# A nanobody at the helix and strand edge of a DUF4177 protein

A single tryptophan lies among the residues of this binding site, where a helix bearing several acidic side chains meets the edge of a β-sheet. The target is a DUF4177 domain-containing protein from Kibdelosporangium, possibly just one domain of it, and the binder was a nanobody. All structures and binding effects here are model predictions, and experiments might show something different.

Target sequence: MTGYEFGMVTWSISRDKGTVNLAGTAERLCRGGVSDIVEVLTGLGHEGWDVAACTTGRDYLIWTMRRQL

Starting nanobody: QVQLQESGGGLVQAGESLRLSCAASGGAISTYTTGWFRQAPGKEREFVASIFPSGITMYAMDFVKGRFTISRDNSKNTLYLQMNSLKPEDTAVYYCAARPGGRLLTSPSQAAYWGQGTQVTVSS

The predicted pose of the binder on its target:
């Protein structure tokens, strides 16, 4: 059986900022428009991270990231 | 292949500000993810900030938040790091780094190109 590690990308729709929190790494703070978040997600993809889920709150988009160990 | 040259380092007192510059040649900086790393004596090189081709910026956790700002000027092909409210623990050699395309640059192993570094010393 193979385990997973998880992370979270959270982005404020109205404030043009977000965070990237990945297992085993320090939190990263991001600034930029939500229309450009695809670049961040693609960059994570190149490092082996998959999007497991996406949800939203009133002002946030939240991606659960996972990577197979 | 891009070549990177840092400038703007020096000796400052705690609480002061400093702006670092990184002039690029051999390629348009707008097509790279570029960033800043730093290395204090006896420590590993650590991520400070990066900027994607789109302009999205990423910063290391709390020690940088609110005090440092990465930016670039594509017409001058130059990357900047504005450092405010400097503290003695910010003393390090600061390195400019680049990675082709819109790829992640948040660890030293991800960089394809490095500058030679500029010393920043913050006295208490």
């Amino acid at each position: 059986m193979t385990g997973y590690e998880f992370g979270m990308v959270t982005w404020s729709i109205s404030r043009d900022k977000g965070t990237v929190n990945l297992a085993g790494t320090a939190e990263r703070l991001c600034r930029g428009g939500v229309s450009d978040i695809v670049e961040v997600l693609t960059g994570l993809g190149h490092e082996g991270w998959d999007v497991a889920a996406c949800t939203t709150g009133r002002d946030y988009l939240i991606w659960t990231m996972r990577r197979q160990l | 292949q891009v070549q990177l040259q840092e400038s703007g380092g020096g000796l400052v007192q705690a609480g002061e500000s400093l702006r670092l510059s990184c002039a690029a040649s051999g390629g348009a900086i707008s097509t790279y993810t570029t960033g800043w790393f730093r290395q204090a004596p006896g420590k590993e090189r650590e991520f400070v900030a990066s900027i994607f081709p789109s302009g999205i910026t990423m910063y290391a956790m709390d020690f940088v938040k609110g005090r440092f700002t990465i930016s670039r000027d594509n017409s001058k092909n130059t990357l900047y790091l504005q450092m405010n409210s400097l503290k003695p623990e910010d003393t390090a050699v600061y390195y400019c780094a680049a990675r082709p395309g819109g790829r992640l640059l948040t660890s030293p192993s991800q960089a394809a190109y490095w500058g030679q570094g500029t010393q920043v010393t913050v006295s208490s």

Positions are numbered sequentially along each chain, without an antibody scheme. In the starting model, the binder's CDR2 lay against target W11 and helix residues D36, E39 and V40, and paired with the target strand at L29 and R31. CDR3 reached E47, farther along the helix, and R28 on the strand. Each design was made from, and compared with, the best one so far, called the parent.

## The end of the helix and the hydrophobic patch

The replacement Q110N, in CDR3, left predicted binding about the same. Glutamine only grazed target E47, as did the shorter asparagine. Elsewhere, binder M58 lost touch with target V20 at no evident cost. The starting sequence remained the parent.

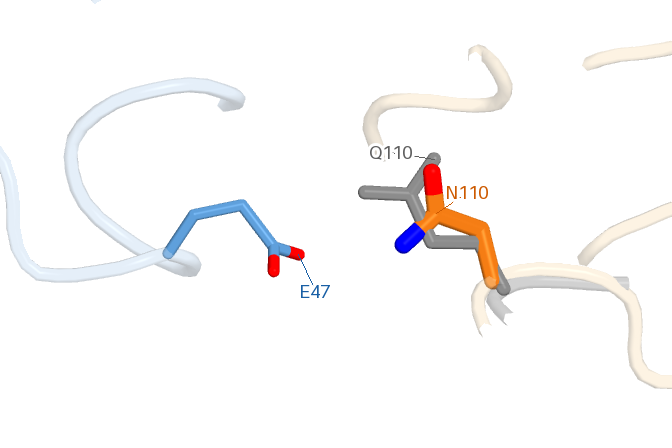
Q110N near target E47, with the old side chain in gray, the new one in orange and target residues in blue. Throughout, dashed lines are the polar contacts of just the one model drawn; some don't hold up in repeat predictions, and the text doesn't count them.

With M58L, in CDR2, predicted binding was much weaker. Methionine had lain against target V20 and C30, whereas leucine reached only C30. Since the V20 contact had just proved dispensable, its loss was an incomplete explanation. A slender, flexible chain probably fitted this strand surface better than a branched one.

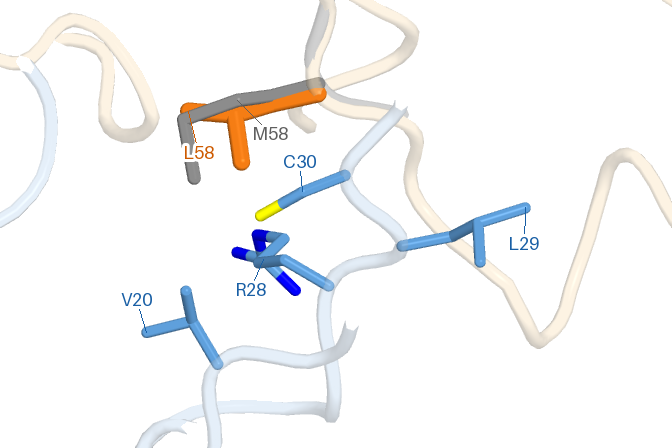
M58L beside target V20, R28, L29 and C30.

I56W, also in CDR2, ranked far lower. Isoleucine had nestled among target W11, D36 and V40, where strand and helix meet, but the tryptophan design could not be placed reliably on the target. The indole ring was probably too large for that space.

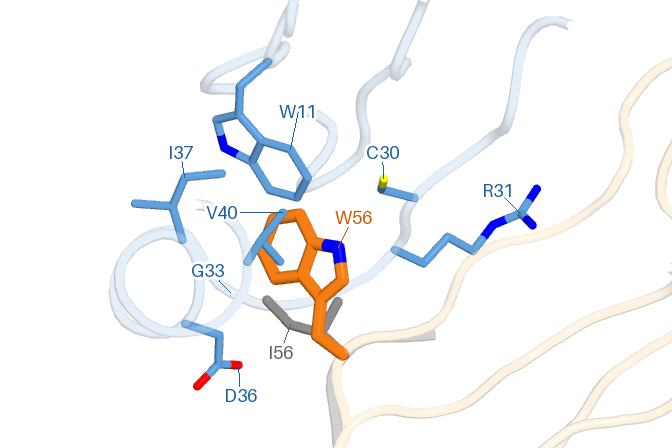
I56W among target residues including W11, D36 and V40.

## Along the helix face

Combining F52H and T57Y in CDR2 with R103L in CDR3 brought a large predicted loss. In the parent, F52 covered target E39 and V40, T57 hydrogen-bonded to R31 from backbone to backbone, and R103 brushed H46. No dependable binding geometry emerged. A more polar ring beside V40 may have hurt, but the effects could not be separated.

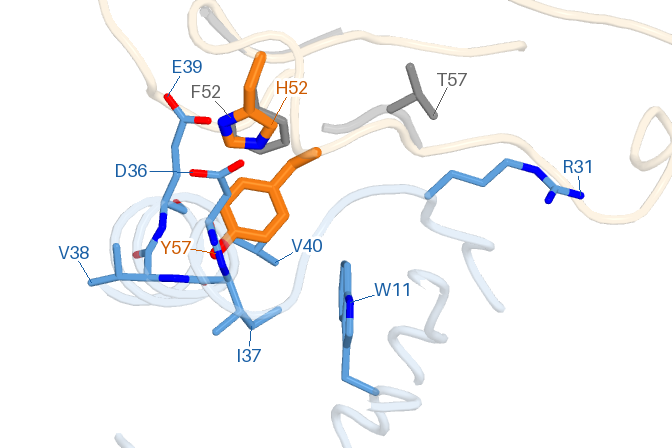
T57Y and F52H, laid onto the parent's pose, near target R31, E39 and V40.

Predicted affinity was far lower for L104K. This CDR3 leucine had rested against target E47, so a lysine might have offered a salt bridge, yet the model found no convincing complex. The position probably called for nonpolar bulk against the helix, despite the nearby charge.

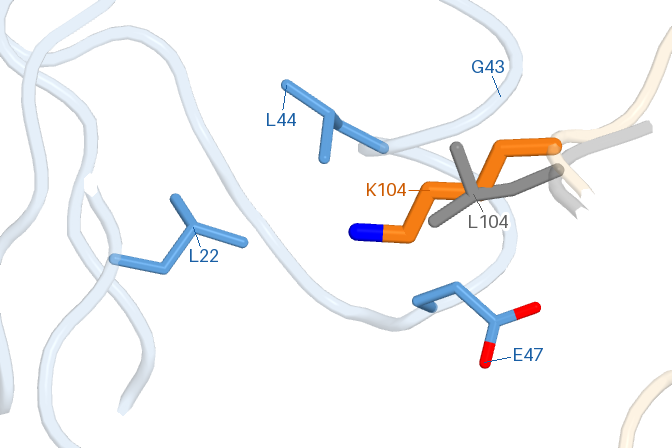
L104K, laid onto the parent's pose, near target L22, G43, L44 and E47.

The modelled interaction became much weaker with I56L, T57V and Q110N together. Their contacts were uncertain because the design lacked a trustworthy pose. Q110N had been harmless alone, which directed suspicion toward CDR2. Leucine branches farther from the backbone than isoleucine and may have fitted poorly beside target W11, though it was not tested separately.

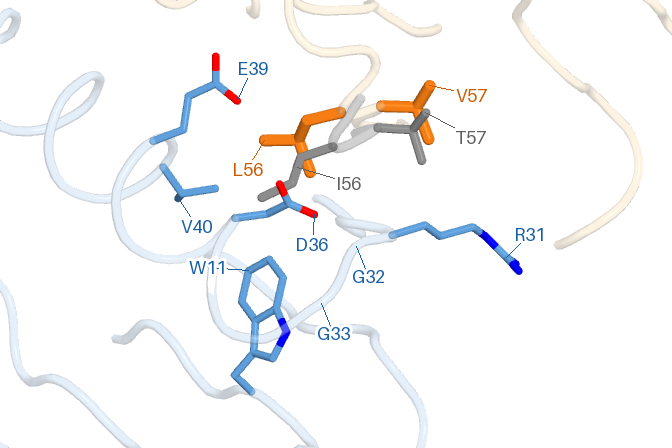
I56L and T57V near target W11, R31, D36 and V40.

S54D, in CDR2, also ranked far below the parent. Serine had touched target D36 and hydrogen-bonded to E39 through both backbone and side chain. With aspartate, the binder's placement became uncertain. A negative charge beside these carboxylates would be expected to repel them while removing a hydroxyl donor.

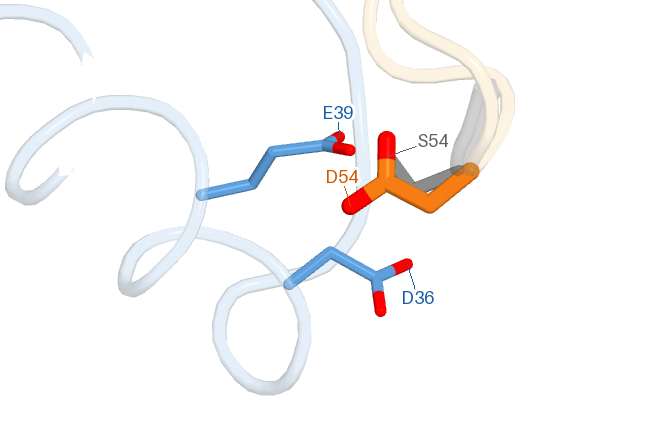
S54D, laid onto the parent's pose, beside target D36 and E39.

For I56Y, the predicted loss was large. As with tryptophan, no well-defined complex replaced the isoleucine's fit against target W11, D36 and V40. Together, the aromatic replacements suggested a recess with little spare room. The starting sequence was still the parent.

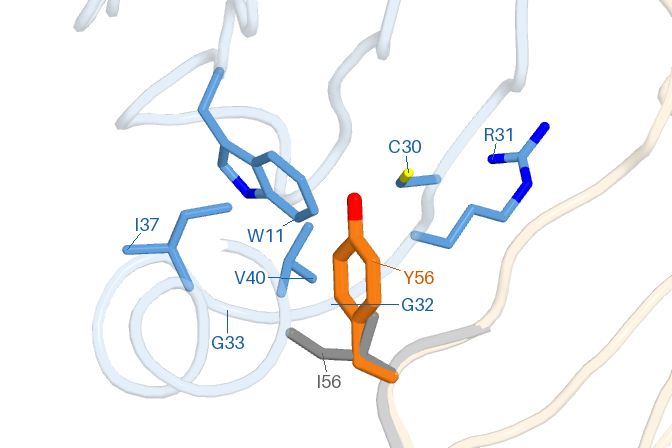
I56Y, laid onto the parent's pose, near target W11, I37 and V40.

## CDR1 and the CDR3 contacts around H46

T33V, in CDR1, made predicted binding stronger and became the new parent. Neither threonine nor valine touched the target consistently, but contacts shifted elsewhere. Binder M58 exchanged target V20 for V40, R103 settled against H46, and the backbone of G102 hydrogen-bonded to H46. Exchanging a hydroxyl for a methyl may have altered how the binder's loops supported one another.

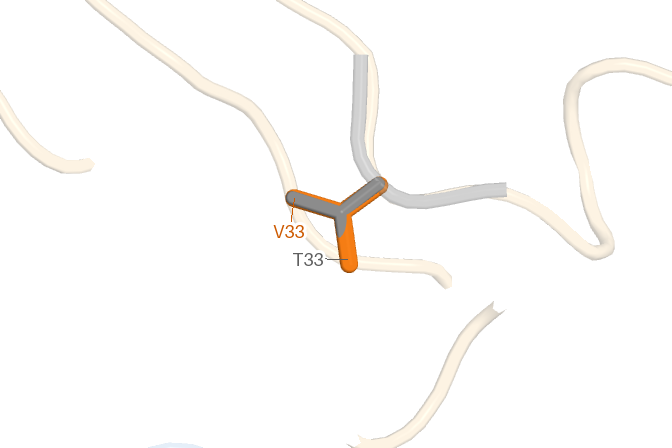
T33V, with no target residue close enough to be drawn.

R103K made no appreciable difference to the ranking and was not kept. Lysine leaned on target H46 as arginine had, suggesting that either long, basic side chain could serve.

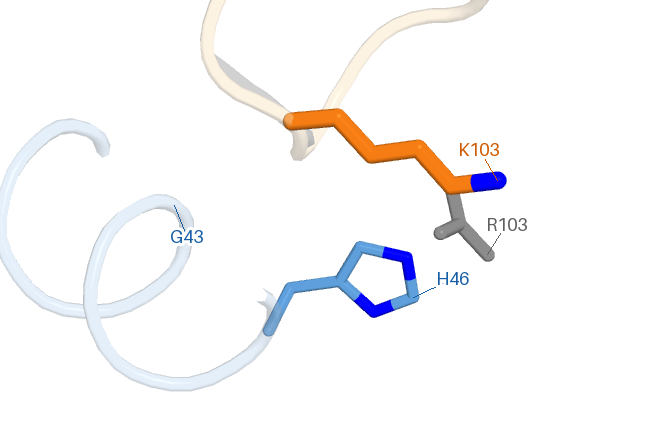
R103K near target G43 and H46.

Predicted affinity also held level with L104M. In this parent, leucine lay against target G43 and L44, and methionine kept those contacts while extending to E47. Glycine leaves an open patch on a helix, which either nonpolar chain could plausibly cover. Leucine was retained.

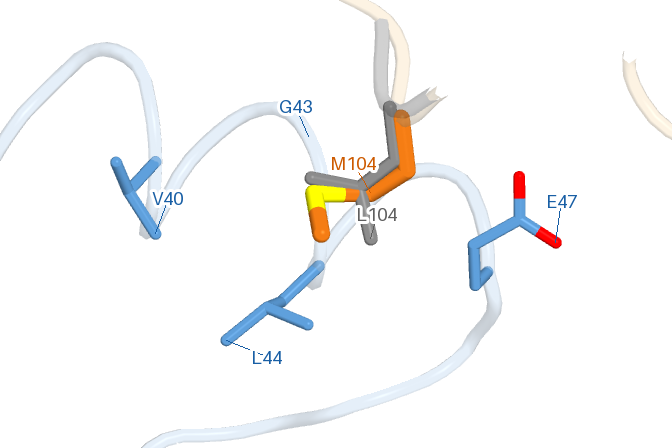
L104M against target V40, G43, L44 and E47.

A design carrying F52L, L104A and Q110G ranked far lower. Each replacement shortened a side chain facing the target helix: F52 at E39 and V40, L104 at G43 and L44, and Q110 near E47. The resulting complex was too uncertain to interpret. Too much helix surface may have been uncovered at once.

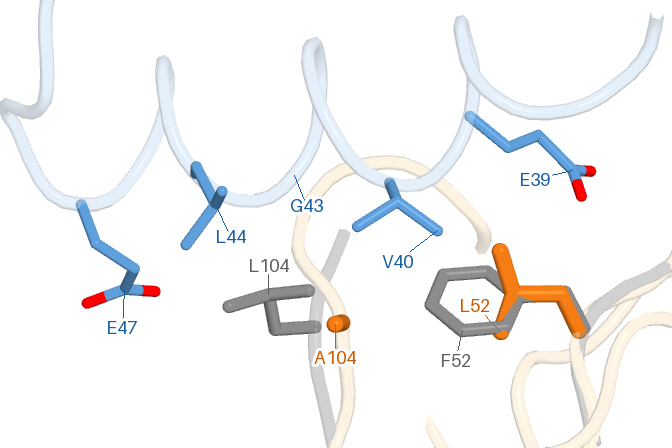
L104A and F52L, laid onto the parent's pose, near target E39, V40, G43 and L44.

## The strand edge and neighboring contacts

Y59K, in CDR2, weakened the modelled interaction. The backbone hydrogen bond to target L29 survived, and lysine even added contact with that residue, while the bond from binder G102 to target H46 disappeared. The local contacts did not explain the loss, though the tyrosine ring may have helped hold the binder in shape.

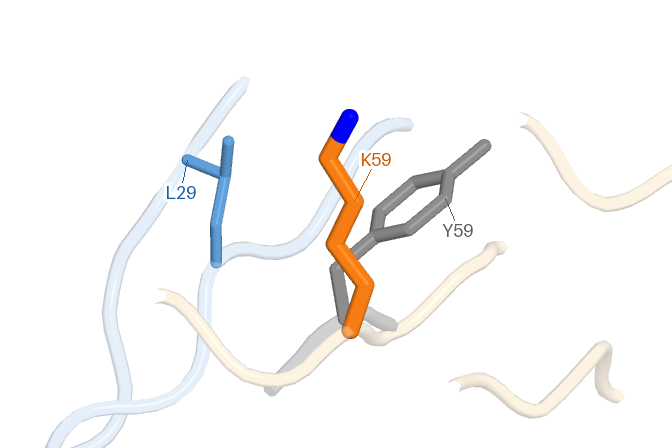
Y59K beside target L29.

T57V on its own ranked alongside the parent and was not adopted. Valine preserved the backbone bond to target R31 and added packing against it. Both residues are β-branched and suit a strand, so the hydroxyl appeared unnecessary. This made I56L the likelier cause of the earlier loss with I56L, T57V and Q110N, although the parent had since changed.

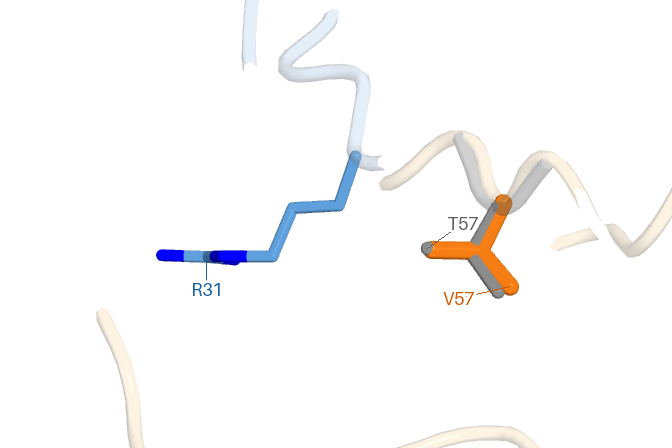
T57V beside target R31.

Predicted affinity was lower with L104T. Threonine still touched target G43 but no longer reached L44. Alongside the lysine and methionine results, this suggested that the position needed both reach and nonpolar character.

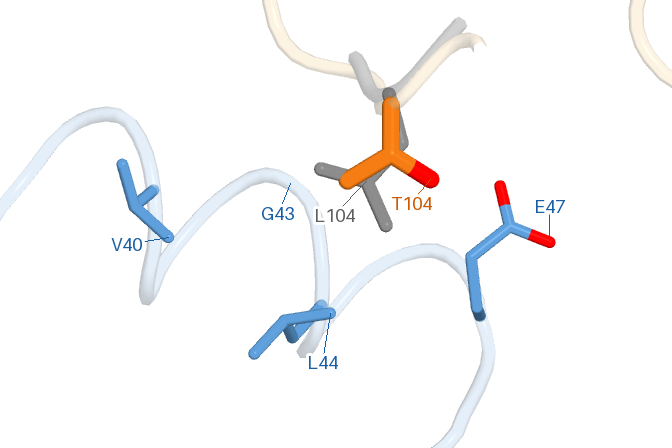
L104T near target G43, L44 and E47.

Together, S54G, Y59L and T106V produced a predicted loss. Glycine kept the backbone bond to target E39 but gave up serine's side-chain bond and its contact with D36. L59 still paired with target L29. In CDR3, V106 pressed against target R28, which threonine had only skimmed in this parent, while binder M58 lost contact with R28. Removing the hydroxyl or the tyrosine ring could each have contributed.

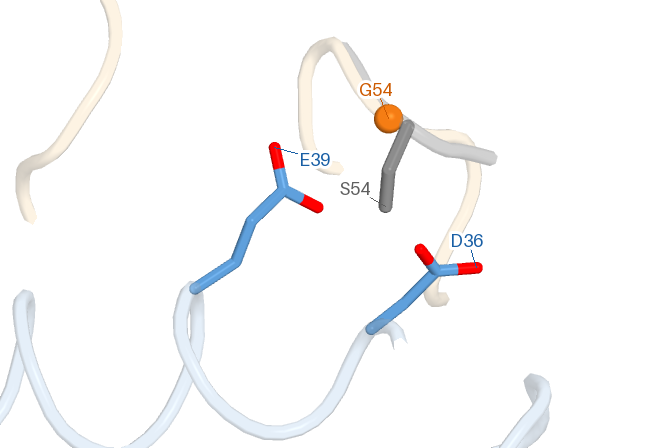
S54G beside target D36 and E39.

## The charged residues E47 and R28

R99V, in CDR3, raised predicted affinity and joined T33V in the parent. Arginine had formed a salt bridge with target E47, whereas valine made no lasting target contact, and binder Q110 now lay against E47. Exposed salt bridges can contribute little once the costs of shedding water and immobilizing a long side chain are paid. Valine may also have suited the base of the loop, but the contacts did not settle the cause.

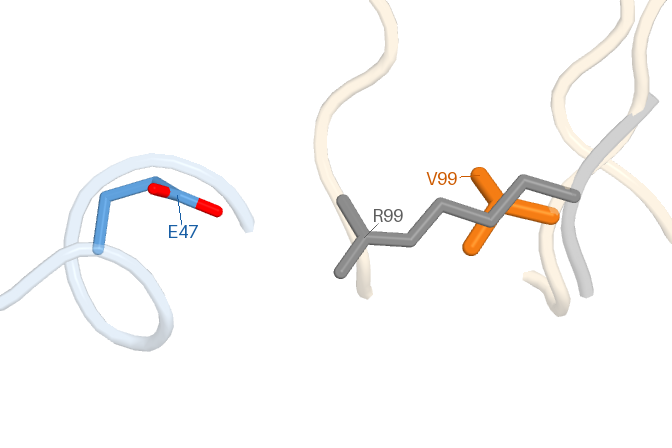
R99V near target E47.

T31S and T34A in CDR1, combined with T106D, gave a further predicted gain, and all three were carried forward. Positions 31 and 34 had no persistent target contact before or after. Where threonine had hardly met target R28, aspartate lay against it, formed a salt bridge and made a backbone hydrogen bond, while binder M58 lost target V40. The charge pairing was a plausible contributor, although no design isolated it.

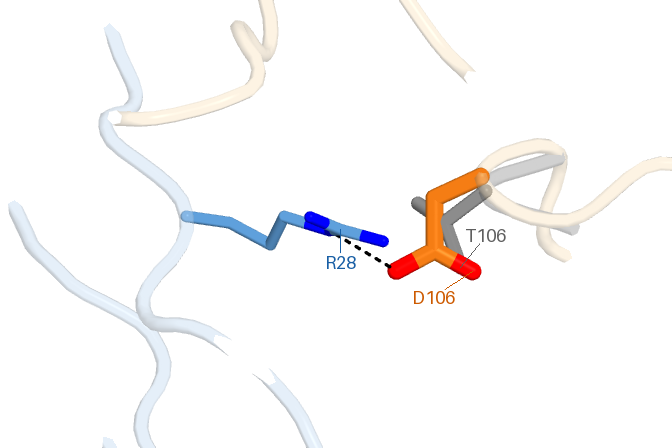
T106D beside target R28.

With F52L, D106L and Q110N, predicted binding was essentially unchanged, so the parent stood. L106 gave up the salt bridge but kept the backbone bond to target R28 and nestled against L22, R28 and E47. L52 touched target E39 but not V40, and N110 hydrogen-bonded to E47.

Neighboring contacts shifted too. Binder I56 left V40, M58 moved from R28 to V40, L104 traded E47 for L44, and the L105 backbone bonded to R28. Gains and losses may have cancelled, but neither F52 nor the D106 charge was indispensable in this combination.

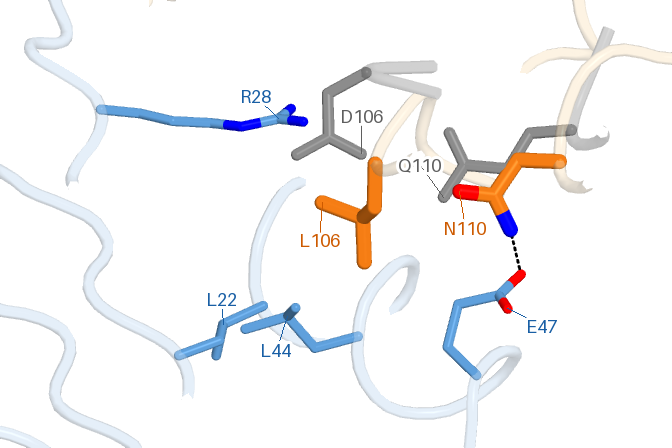
D106L and Q110N near target L22, R28, L44 and E47.

## What the target asks of a binder

The best design overall carried T31S, T33V, T34A, R99V and T106D. It ranked far above the start, and its interface was predicted with confidence.

Final nanobody: QVQLQESGGGLVQAGESLRLSCAASGGAISSYVAGWFRQAPGKEREFVASIFPSGITMYAMDFVKGRFTISRDNSKNTLYLQMNSLKPEDTAVYYCAAVPGGRLLDSPSQAAYWGQGTQVTVSS

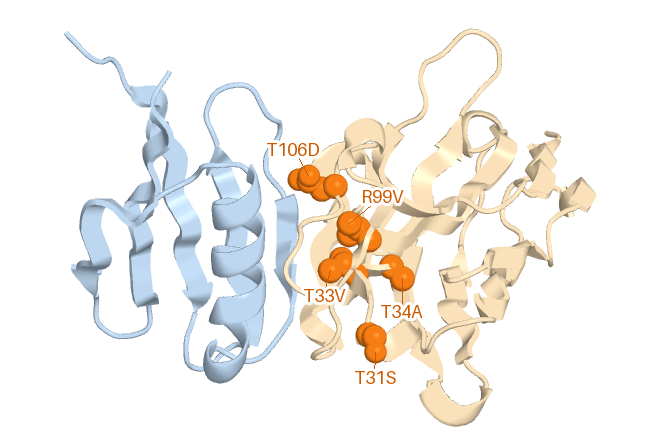
The whole final complex, with the target in pale blue, the binder in pale orange and side chains that differ from the start as orange spheres.

The predictions favored keeping the CDR2 core: isoleucine at 56 against target W11, D36 and V40, flexible methionine at 58 over C30, and a small hydroxyl donor at 54 for E39. Binder positions 57, 59 and 61 paired with the target backbone at R31, L29 and E27. Threonine or valine served at 57, while tyrosine was preferred at 59. F52 covered E39 and V40, with leucine tolerated in one combination.

In CDR3, the predictions favored leucine or methionine at 104 over target G43, and arginine or lysine at 103 beside H46. Aspartate or leucine at 106 could meet R28, each in its own combination. Valine was preferred at 33 and 99, although neither steadily touched the target.

The changes to avoid, by these predictions, were aromatic bulk at 56, leucine at 58, an acid at 54, lysine at 59, and a charged or short polar residue at 104. Fit appeared to matter more than pairing every charge on the target.